Engineer: The binder covers the C-terminal strand of TusB, a bacterial sulfurtransferase complex subunit, along with the helix before it and nearby loops. It is an antibody Fv, with VH and VL each numbered sequentially.

Target: MAMLHIVNKSPFERVAFESCLNHASAGDSILMIEDAAVGAVKNTRFSESIEAALKDKSVYVLSGDLAARGLSEDRIITGVTAVDYAGFVDLTVDNDTTQSWL

Starting design: VH: QVQLVQSGAEVKKPGSSVKVSCKASGGNLRFSRISWVRQAPGQGLEWMGGILFLGNAGNYAQKFQGRVTITADESTSTAYMELSSLRSEDTAVYYCARHLQQESGDTIRTTNALGIWGQGTTVTVSS VL: QSALTQPASVSASPGQSITISCTGTSSDIGDLKYVSWYQQHPGKAPKLLIFDVSKRASGVSHRFSGSKSGNTASLTISGLQAEDEADYYCASRGKKGSIVFGTGTKVTVL

Predicted structure:
């Protein structure tokens, strides 16, 4: 049964983002919202960790939170999917449980 | 800590709509999920739909699709359920319920179980 | 989504133990770990007793326990007391984040 992990804090400020990546199991989904959206950008020290997670997990970022921070979708890591609020709702109902990383 | 307080009883005519409010106090509502459950007189519990406050969009039981709208207002910590085209069979007690959350260190797990229930709102549909 | 099947009623004398069954399918009970149990006294809102098959909610007496075998979940009430006379509902996860309730069981304390 698959879990949705939600991370809302920047990986540059909190370890929760990296803890989430290490805790998630194969087949899980990871959604970056709010300040965590900055972690979805190419060419940071976290890019390799996200690229590794993409091998067996699904990784998403909320498109509204990218836009609110002046980040265009073409700057996100290849394989990370930008979703709108409708896609966010779908993730919450399509996964069996949700775990929020604060 | 967390409590849910619902709006008062309603008497409605067939064909009208009802909107029931559910005000939450305590706890972090941003990742909270609220479900709406009804119970007709002498009958069992029936899930109508739910909403995640953060997403502000509902999912609904097929039976109620097209007649029910569930919304949330994070600024007032209030969820709403509106049922339209009322019939006598919609006479029931309507409950809001908050999904149980388990906190562990810096994480919150939202379960499928309904941990906190409102007091219920009786809606009577009669001519 | 069909309701989960419960016996309509169960009765026993004070001090006895009872077990309420909740039968579904592999997709709602058998393969999942999300069964919950609720107690409802007349005129009151339901109260969560058990979640995730066997975990007691905060403040719930250790007389209540939950288990699952195959497509059947069970609630056991040991040391039956007069205040346990109520309606009991199981629930599990349905499709698209829905909640499927059982048909309900009236417990009578003789």
């Amino acid at each position: 049964m698959a879990m949705l992990h939600i991370v809302n804090k920047s990986p540059f400020e909190r370890v929760a983002f990296e803890s989430c990546l290490n805790h998630a199991s194969a087949g899980d989904s990871i959604l970056m919202i709010e300040d965590a959206a900055v972690g979805a950008v190419k060419n940071t020290r976290f890019s390799e960790s996200i690229e590794a997670a993409l091998k067996d997990k699904s990784v998403y970022v909320l498109s509204g939170d990218l836009a609110a921070r002046g980040l265009s979708e073409d700057r996100i890591i290849t394989g990370v999917t930008a979703v709108d609020y409708a896609g966010f709702v779908d993730l919450t109902v399509d996964n069996d449980t949700t775990q929020s990383w604060l | 800590q967390v409590q849910l307080v619902q709006s008062g009883a309603e008497v409605k005519k067939p064909g009208s709509s009802v909107k029931v409010s559910c005000k939450a106090s305590g706890g972090n509502l941003r990742f909270s999920r609220i479900s709406w459950v009804r119970q007709a007189p002498g009958q069992g519990l029936e899930w109508m739909g739910g909403i995640l406050f953060l997403g502000n969009a509902g999912n609904y039981a097929q039976k109620f699709q097209g007649r029910v709208t569930i919304t949330a207002d994070e600024s007032t910590s209030t969820a709403y359920m509106e049922l339209s085209s009322l019939r006598s069979e919609d006479t029931a007690v309507y409950y809001c319920a908050r999904h149980l959350q388990q906190e562990s260190g810096d994480t919150i797990r939202t379960t499928n179980a309904l941990g906190i229930w409102g007091q219920g709102t009786t809606v009577t549909v009669s001519s | 989504q069909s309701a989960l099947t419960q016996p309509a009623s169960v009765s026993a004398s004070p001090g006895q133990s009872i077990t309420i069954s909740c039968t579904g399918t592999s997709s709602d009970i058998g393969d999942l770990k999300y069964v919950s149990w609720y107690q409802q006294h007349p005129g009151k809102a339901p109260k969560l007793l058990i979640f995730d098959v066997s975990k007691r909610a905060s403040g719930v007496s250790h007389r209540f326990s939950g288990s699952k075998s195959g497509n059947t979940a069970s609630l056991t009430i040991s040391g039956l007391q007069a205040e346990d006379e109520a309606d009991y509902y199981c629930a599990s996860r349905g499709k698209k984040g829905s909640i499927v309730f059982g048909t309900g069981t009236k417990v009578t304390v003789l």

Analyst: Every structure and effect here is computed by comparing modelled interfaces, and none is measured. Initially, VH CDR-H3 pairs backbone to backbone with target Thr98, Ser100 and Leu102, while CDR-H2 lies against the helix. VH Arg30 forms a salt bridge with target Glu34, as VL Arg93 does with Asp96.

Engineer: What does VH p.Ser32Ile/p.Arg33Ile do in CDR-H1? Ser32 has no stable contact, and Arg33 grazes target Thr92 and Val93.

Analyst: It brings a large predicted loss. The mutant cannot be placed reliably, so its contacts are unknown and neither change can be singled out.

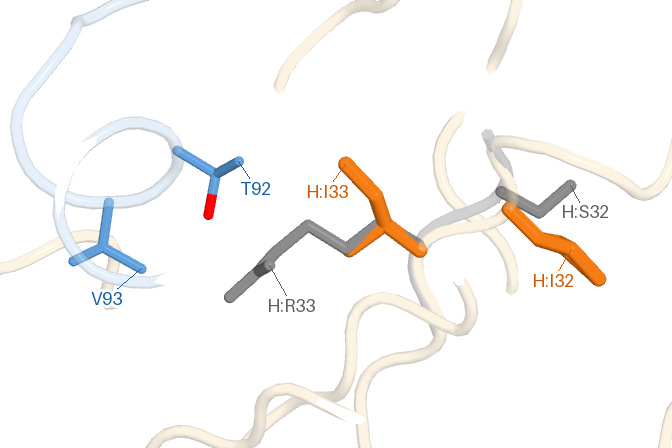
VH p.Ser32Ile/p.Arg33Ile overlaid on the earlier pose near target Thr92 and Val93, with old side chains gray, new ones orange and target residues blue. In every panel, a dashed line is a polar contact in that particular model; the discussion ignores those that don't recur across predictions.

Engineer: And VH p.Leu52Ala/p.Arg109Phe? Leu52 rests against target Phe88 and Thr92, while Arg109 brushes Thr97, Thr98 and Gln99.

Analyst: The pair is predicted to be harmful, and the binding arrangement is uncertain. Less hydrophobic cover on the helix or a missing polar group beside the strand could be responsible.

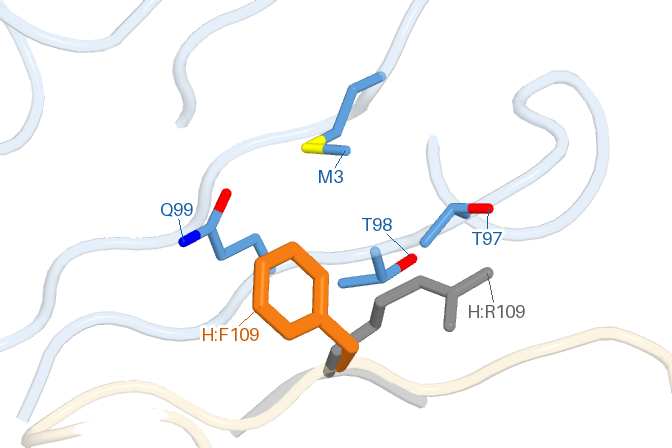
VH p.Arg109Phe with target Met3, Thr97, Thr98 and Gln99.

Engineer: What about VH p.Gly58Ala/p.Thr111Gly, in CDR-H2 and CDR-H3? Neither original residue keeps a target contact.

Analyst: That is a predicted gain, and both changes enter the running best. Ala58 just reaches target Val89, and Gly111 skims Thr97. VH Ala57 gains contact with target Phe88 as VH Leu52 loses it. VH Arg109 meets target Met3 and takes over from VH Thr107 in hydrogen bonding to Gln99. The loops may settle differently, but the credit cannot be divided.

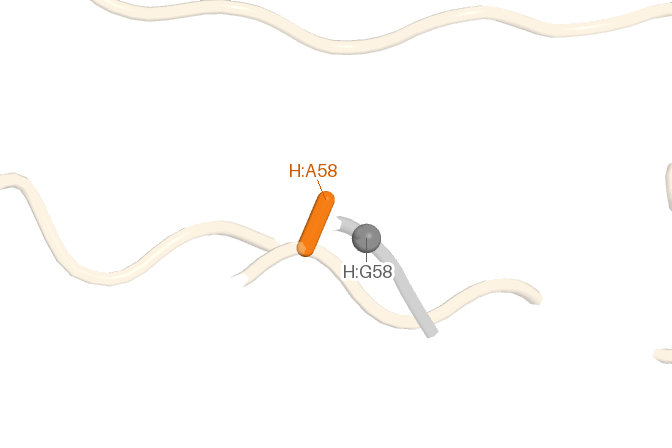
VH p.Gly58Ala, with no target residue near enough to draw.

Engineer: How does VH p.Arg33His/p.Thr110Arg fare? In the running best, Arg33 hydrogen bonds to the backbone of target Thr92, and Thr110 pairs with the backbone of Thr98.

Analyst: The predicted loss is large. Arg110 keeps the pairing and adds hydrogen bonds to target Thr98 and Ser100, but His33 loses hold, and VH Asn112 drops its bond to the backbone of target Asp96. The new bonds apparently cannot offset the costs.

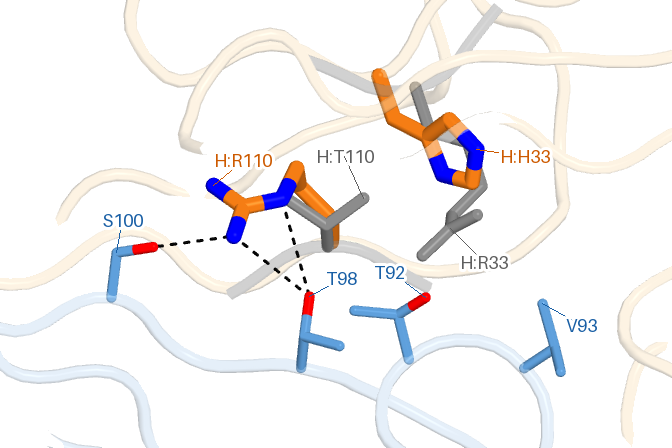
VH p.Arg33His/p.Thr110Arg with target Thr92, Val93, Thr98 and Ser100.

Engineer: Take VH p.Phe31Leu, where the ring lies against target Ser100 and Leu102.

Analyst: It is predicted to be very harmful. Leucine touches only Leu102, and the VH Asn112 bond to target Asp96 disappears. A broad aromatic face probably fills this site better.

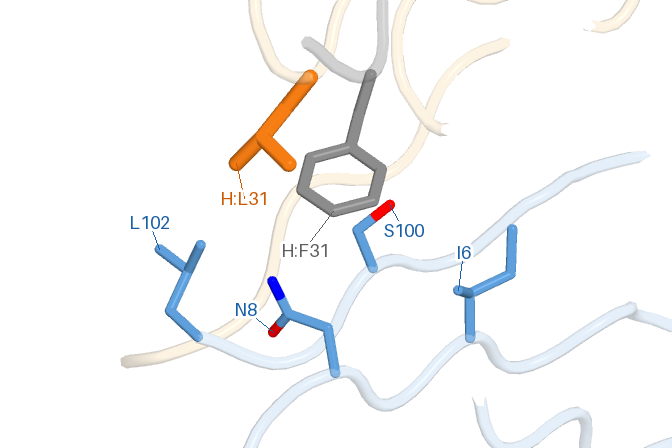
VH p.Phe31Leu with target Ile6, Asn8, Ser100 and Leu102.

Engineer: What of VH p.Arg33Ile alone, replacing the arginine bonded to target Thr92?

Analyst: A predicted loss follows. Like histidine, isoleucine makes no lasting contact, suggesting that reaching this backbone takes a long hydrogen bond donor.

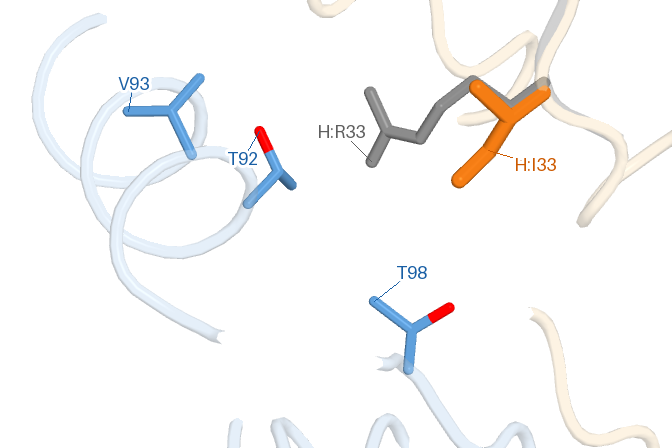
VH p.Arg33Ile with target Thr92, Val93 and Thr98.

Engineer: Consider VH p.Phe31Ser/p.Asn112Asp. Phe31 covers target Ser100 and Leu102, and Asn112 bonds to the backbone of Asp96.

Analyst: This gives a large predicted loss, with no dependable placement. Serine removes the ring, while aspartate lacks the amide donor and may repel target Asp96. Either could contribute.

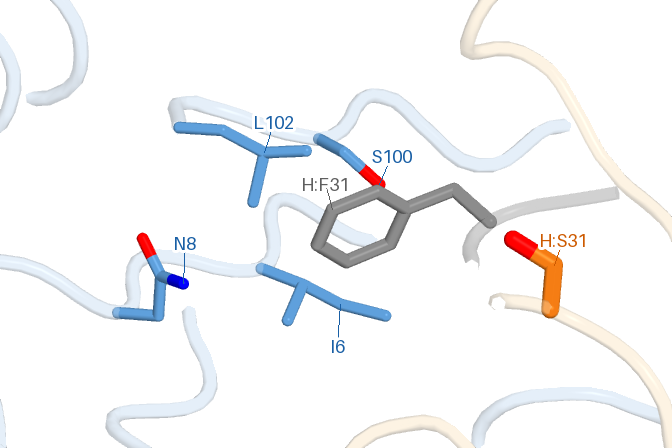
VH p.Phe31Ser with target Ile6, Asn8, Ser100 and Leu102.

Engineer: And VH p.Ala58Gln, where alanine lightly touches target Val89?

Analyst: It is predicted to be harmless, with no advantage, so alanine stays. Glutamine hydrogen bonds to target Tyr85, perhaps gaining no more than it gives up by leaving water.

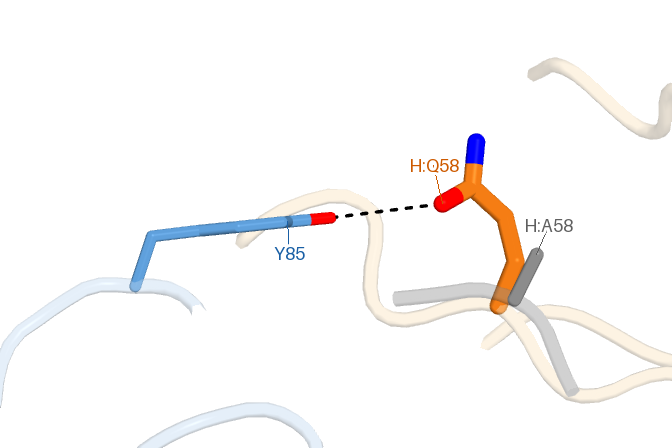
VH p.Ala58Gln with target Tyr85.

Engineer: What happens with VH p.Leu52Thr? The leucine now sits against target Thr92.

Analyst: The change is predicted to be harmful. Threonine keeps no contact, probably because it is too short and polar to cover the helix.

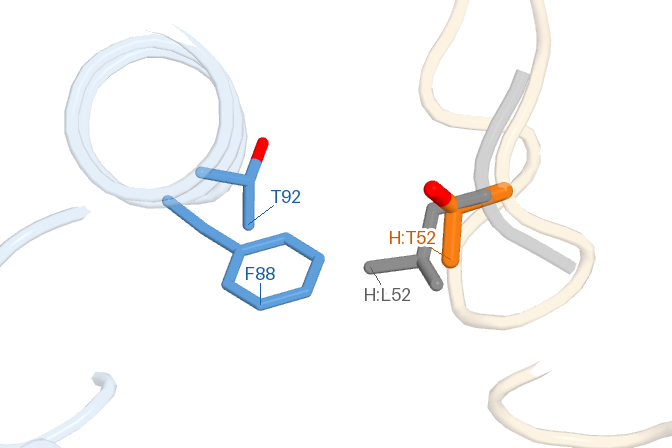
VH p.Leu52Thr with target Phe88 and Thr92.

Engineer: In CDR-L1, VL Tyr34 leans on target Asp96 and Thr97. What does p.Tyr34Trp do?

Analyst: It is predicted to be helpful and joins the running best. Tryptophan keeps those contacts and also reaches target Met1, so its wider ring likely buries more surface.

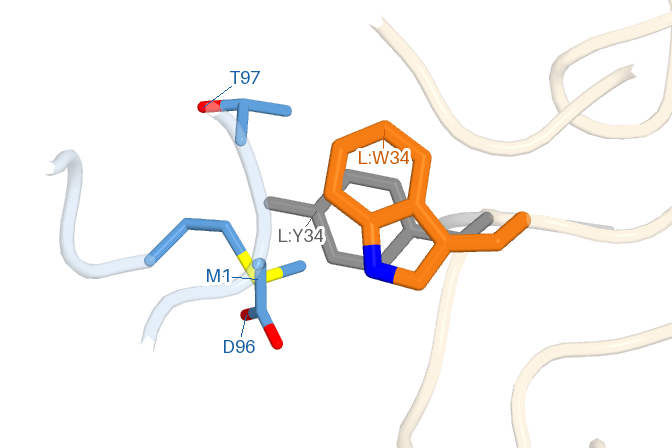
VL p.Tyr34Trp with target Met1, Asp96 and Thr97.

Engineer: How about VH p.Thr110Tyr, at the residue paired with the backbone of target Thr98?

Analyst: The result is a predicted loss. Tyrosine presses against target Thr92 and Thr98, but the pairing goes, as do the helix contacts of VH Arg33, Leu52 and Asn59. VH Glu74 also nears the like-charged target Glu34. The bulky ring seems to push the binder out of position.

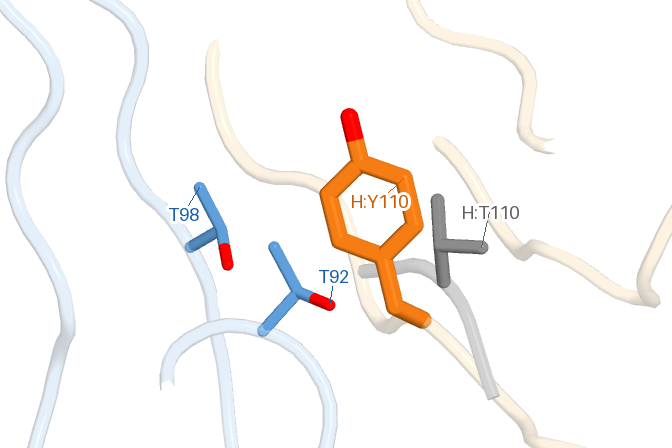
VH p.Thr110Tyr with target Thr92 and Thr98, the old binder overlaid on the new pose.

Engineer: And VH p.Thr107Leu? The threonine lies against target Gln99 and Trp101.

Analyst: That is predicted to be harmful. Leucine touches the same residues, so the contacts do not explain it.

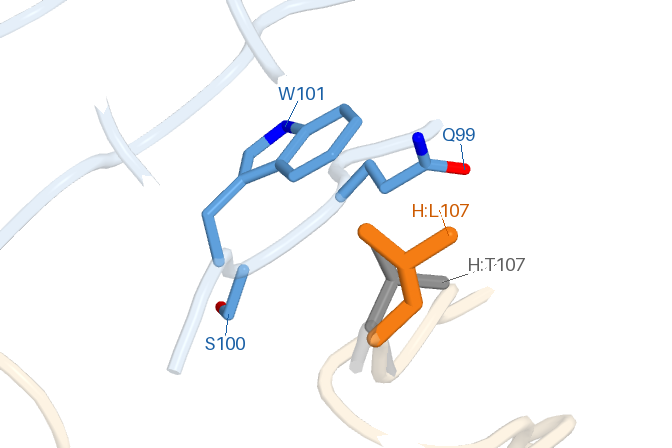
VH p.Thr107Leu with target Gln99, Ser100 and Trp101.

Engineer: What does VH p.Thr110Val do, again where threonine pairs with target Thr98?

Analyst: It yields a predicted gain and is carried into the running best. The pairing holds, though VH Leu52 slips off target Thr92. Valine keeps threonine's compact, strand-friendly branching, and replacing the hydroxyl with a methyl may make it easier to bury.

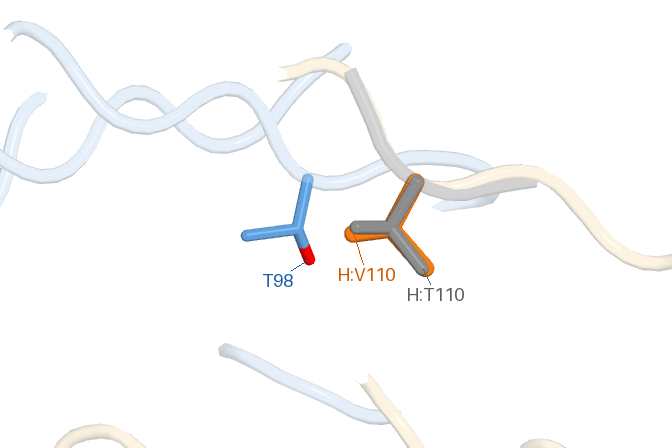
VH p.Thr110Val with target Thr98.

Engineer: What about VH p.Asp106Glu/p.Asn112Gln? Asp106 pairs with the backbone of target Leu102, and Asn112 bonds to that of Asp96.

Analyst: The pair is predicted to be neutral and is not kept. Both bonds survive, although VL Arg93 loses its bond to the backbone of target Asn95. Preserving the charge and the amide may be why the extra length is tolerated.

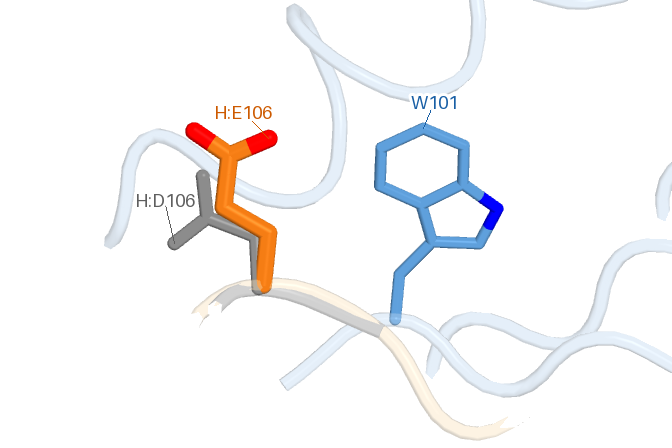
VH p.Asp106Glu with target Trp101.

Engineer: And VH p.Gly55Tyr in CDR-H2, where glycine skirts target Tyr85 and Phe88?

Analyst: There is no clear predicted gain or loss, so glycine remains. Tyrosine meets target Ile33, Leu62 and Phe88 and hydrogen bonds to Asp65. VH Leu52, VH Leu54 and VL Gly97 gain helix contacts, while VH Thr107 leaves target Gln99. Why so much new contact brings no benefit is unclear.

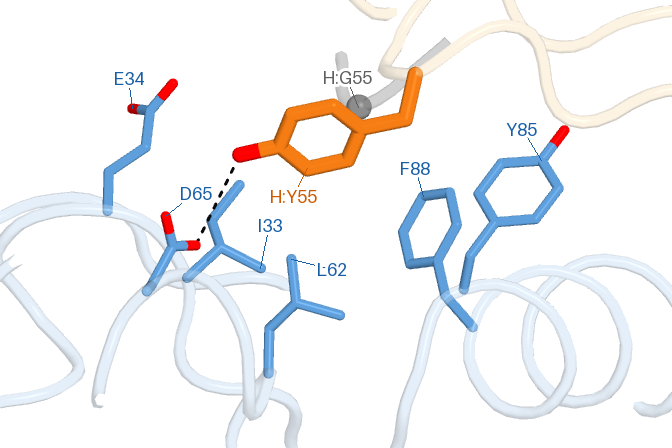
VH p.Gly55Tyr with target Ile33, Leu62, Asp65, Tyr85 and Phe88.

Engineer: Which design comes out best overall?

Analyst: The one with VH p.Gly58Ala/p.Thr110Val/p.Thr111Gly and VL p.Tyr34Trp. It shows a large predicted gain over the start, with a confidently modelled interface.

Final design: VH: QVQLVQSGAEVKKPGSSVKVSCKASGGNLRFSRISWVRQAPGQGLEWMGGILFLGNAANYAQKFQGRVTITADESTSTAYMELSSLRSEDTAVYYCARHLQQESGDTIRVGNALGIWGQGTTVTVSS VL: QSALTQPASVSASPGQSITISCTGTSSDIGDLKWVSWYQQHPGKAPKLLIFDVSKRASGVSHRFSGSKSGNTASLTISGLQAEDEADYYCASRGKKGSIVFGTGTKVTVL

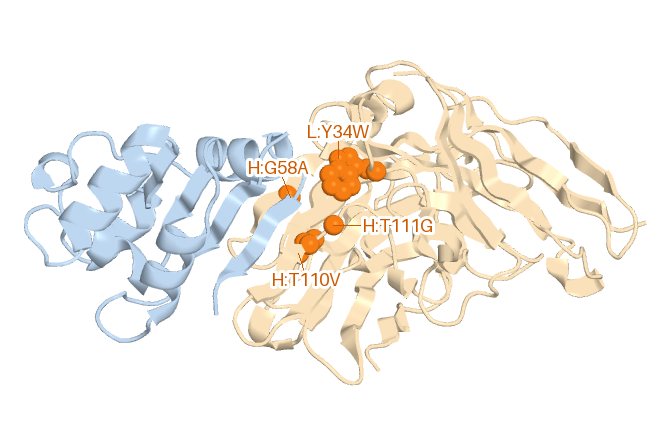
The final complex, with the target pale blue, the binder pale orange and side chains differing from the start as orange spheres.

Engineer: So what does this target want from a binder?

Analyst: The predictions favor pairing VH Asp106, Ile108 and Val110 with the backbone of target Leu102, Ser100 and Thr98. Position 110 suits a compact, nonpolar, branched side chain, while VH 107 prefers threonine to leucine.

Around that strand, they favor an aromatic ring at VH 31 over target Ser100 and Leu102, arginine at VH 33 for the backbone of Thr92, and leucine at VH 52, though its contact comes and goes. Tryptophan suits VL 34, where in the final model it also hydrogen bonds to target Asp96. An amide at VH 112 reaches the backbone of that same residue. The salt bridges from VH Arg30 and VL Arg93 persist but are untested.

The predictions argue against shrinking VH 31, 33 or 52, crowding VH 110, or assuming that extra contacts, like those at VH 55 and 58, mean tighter binding.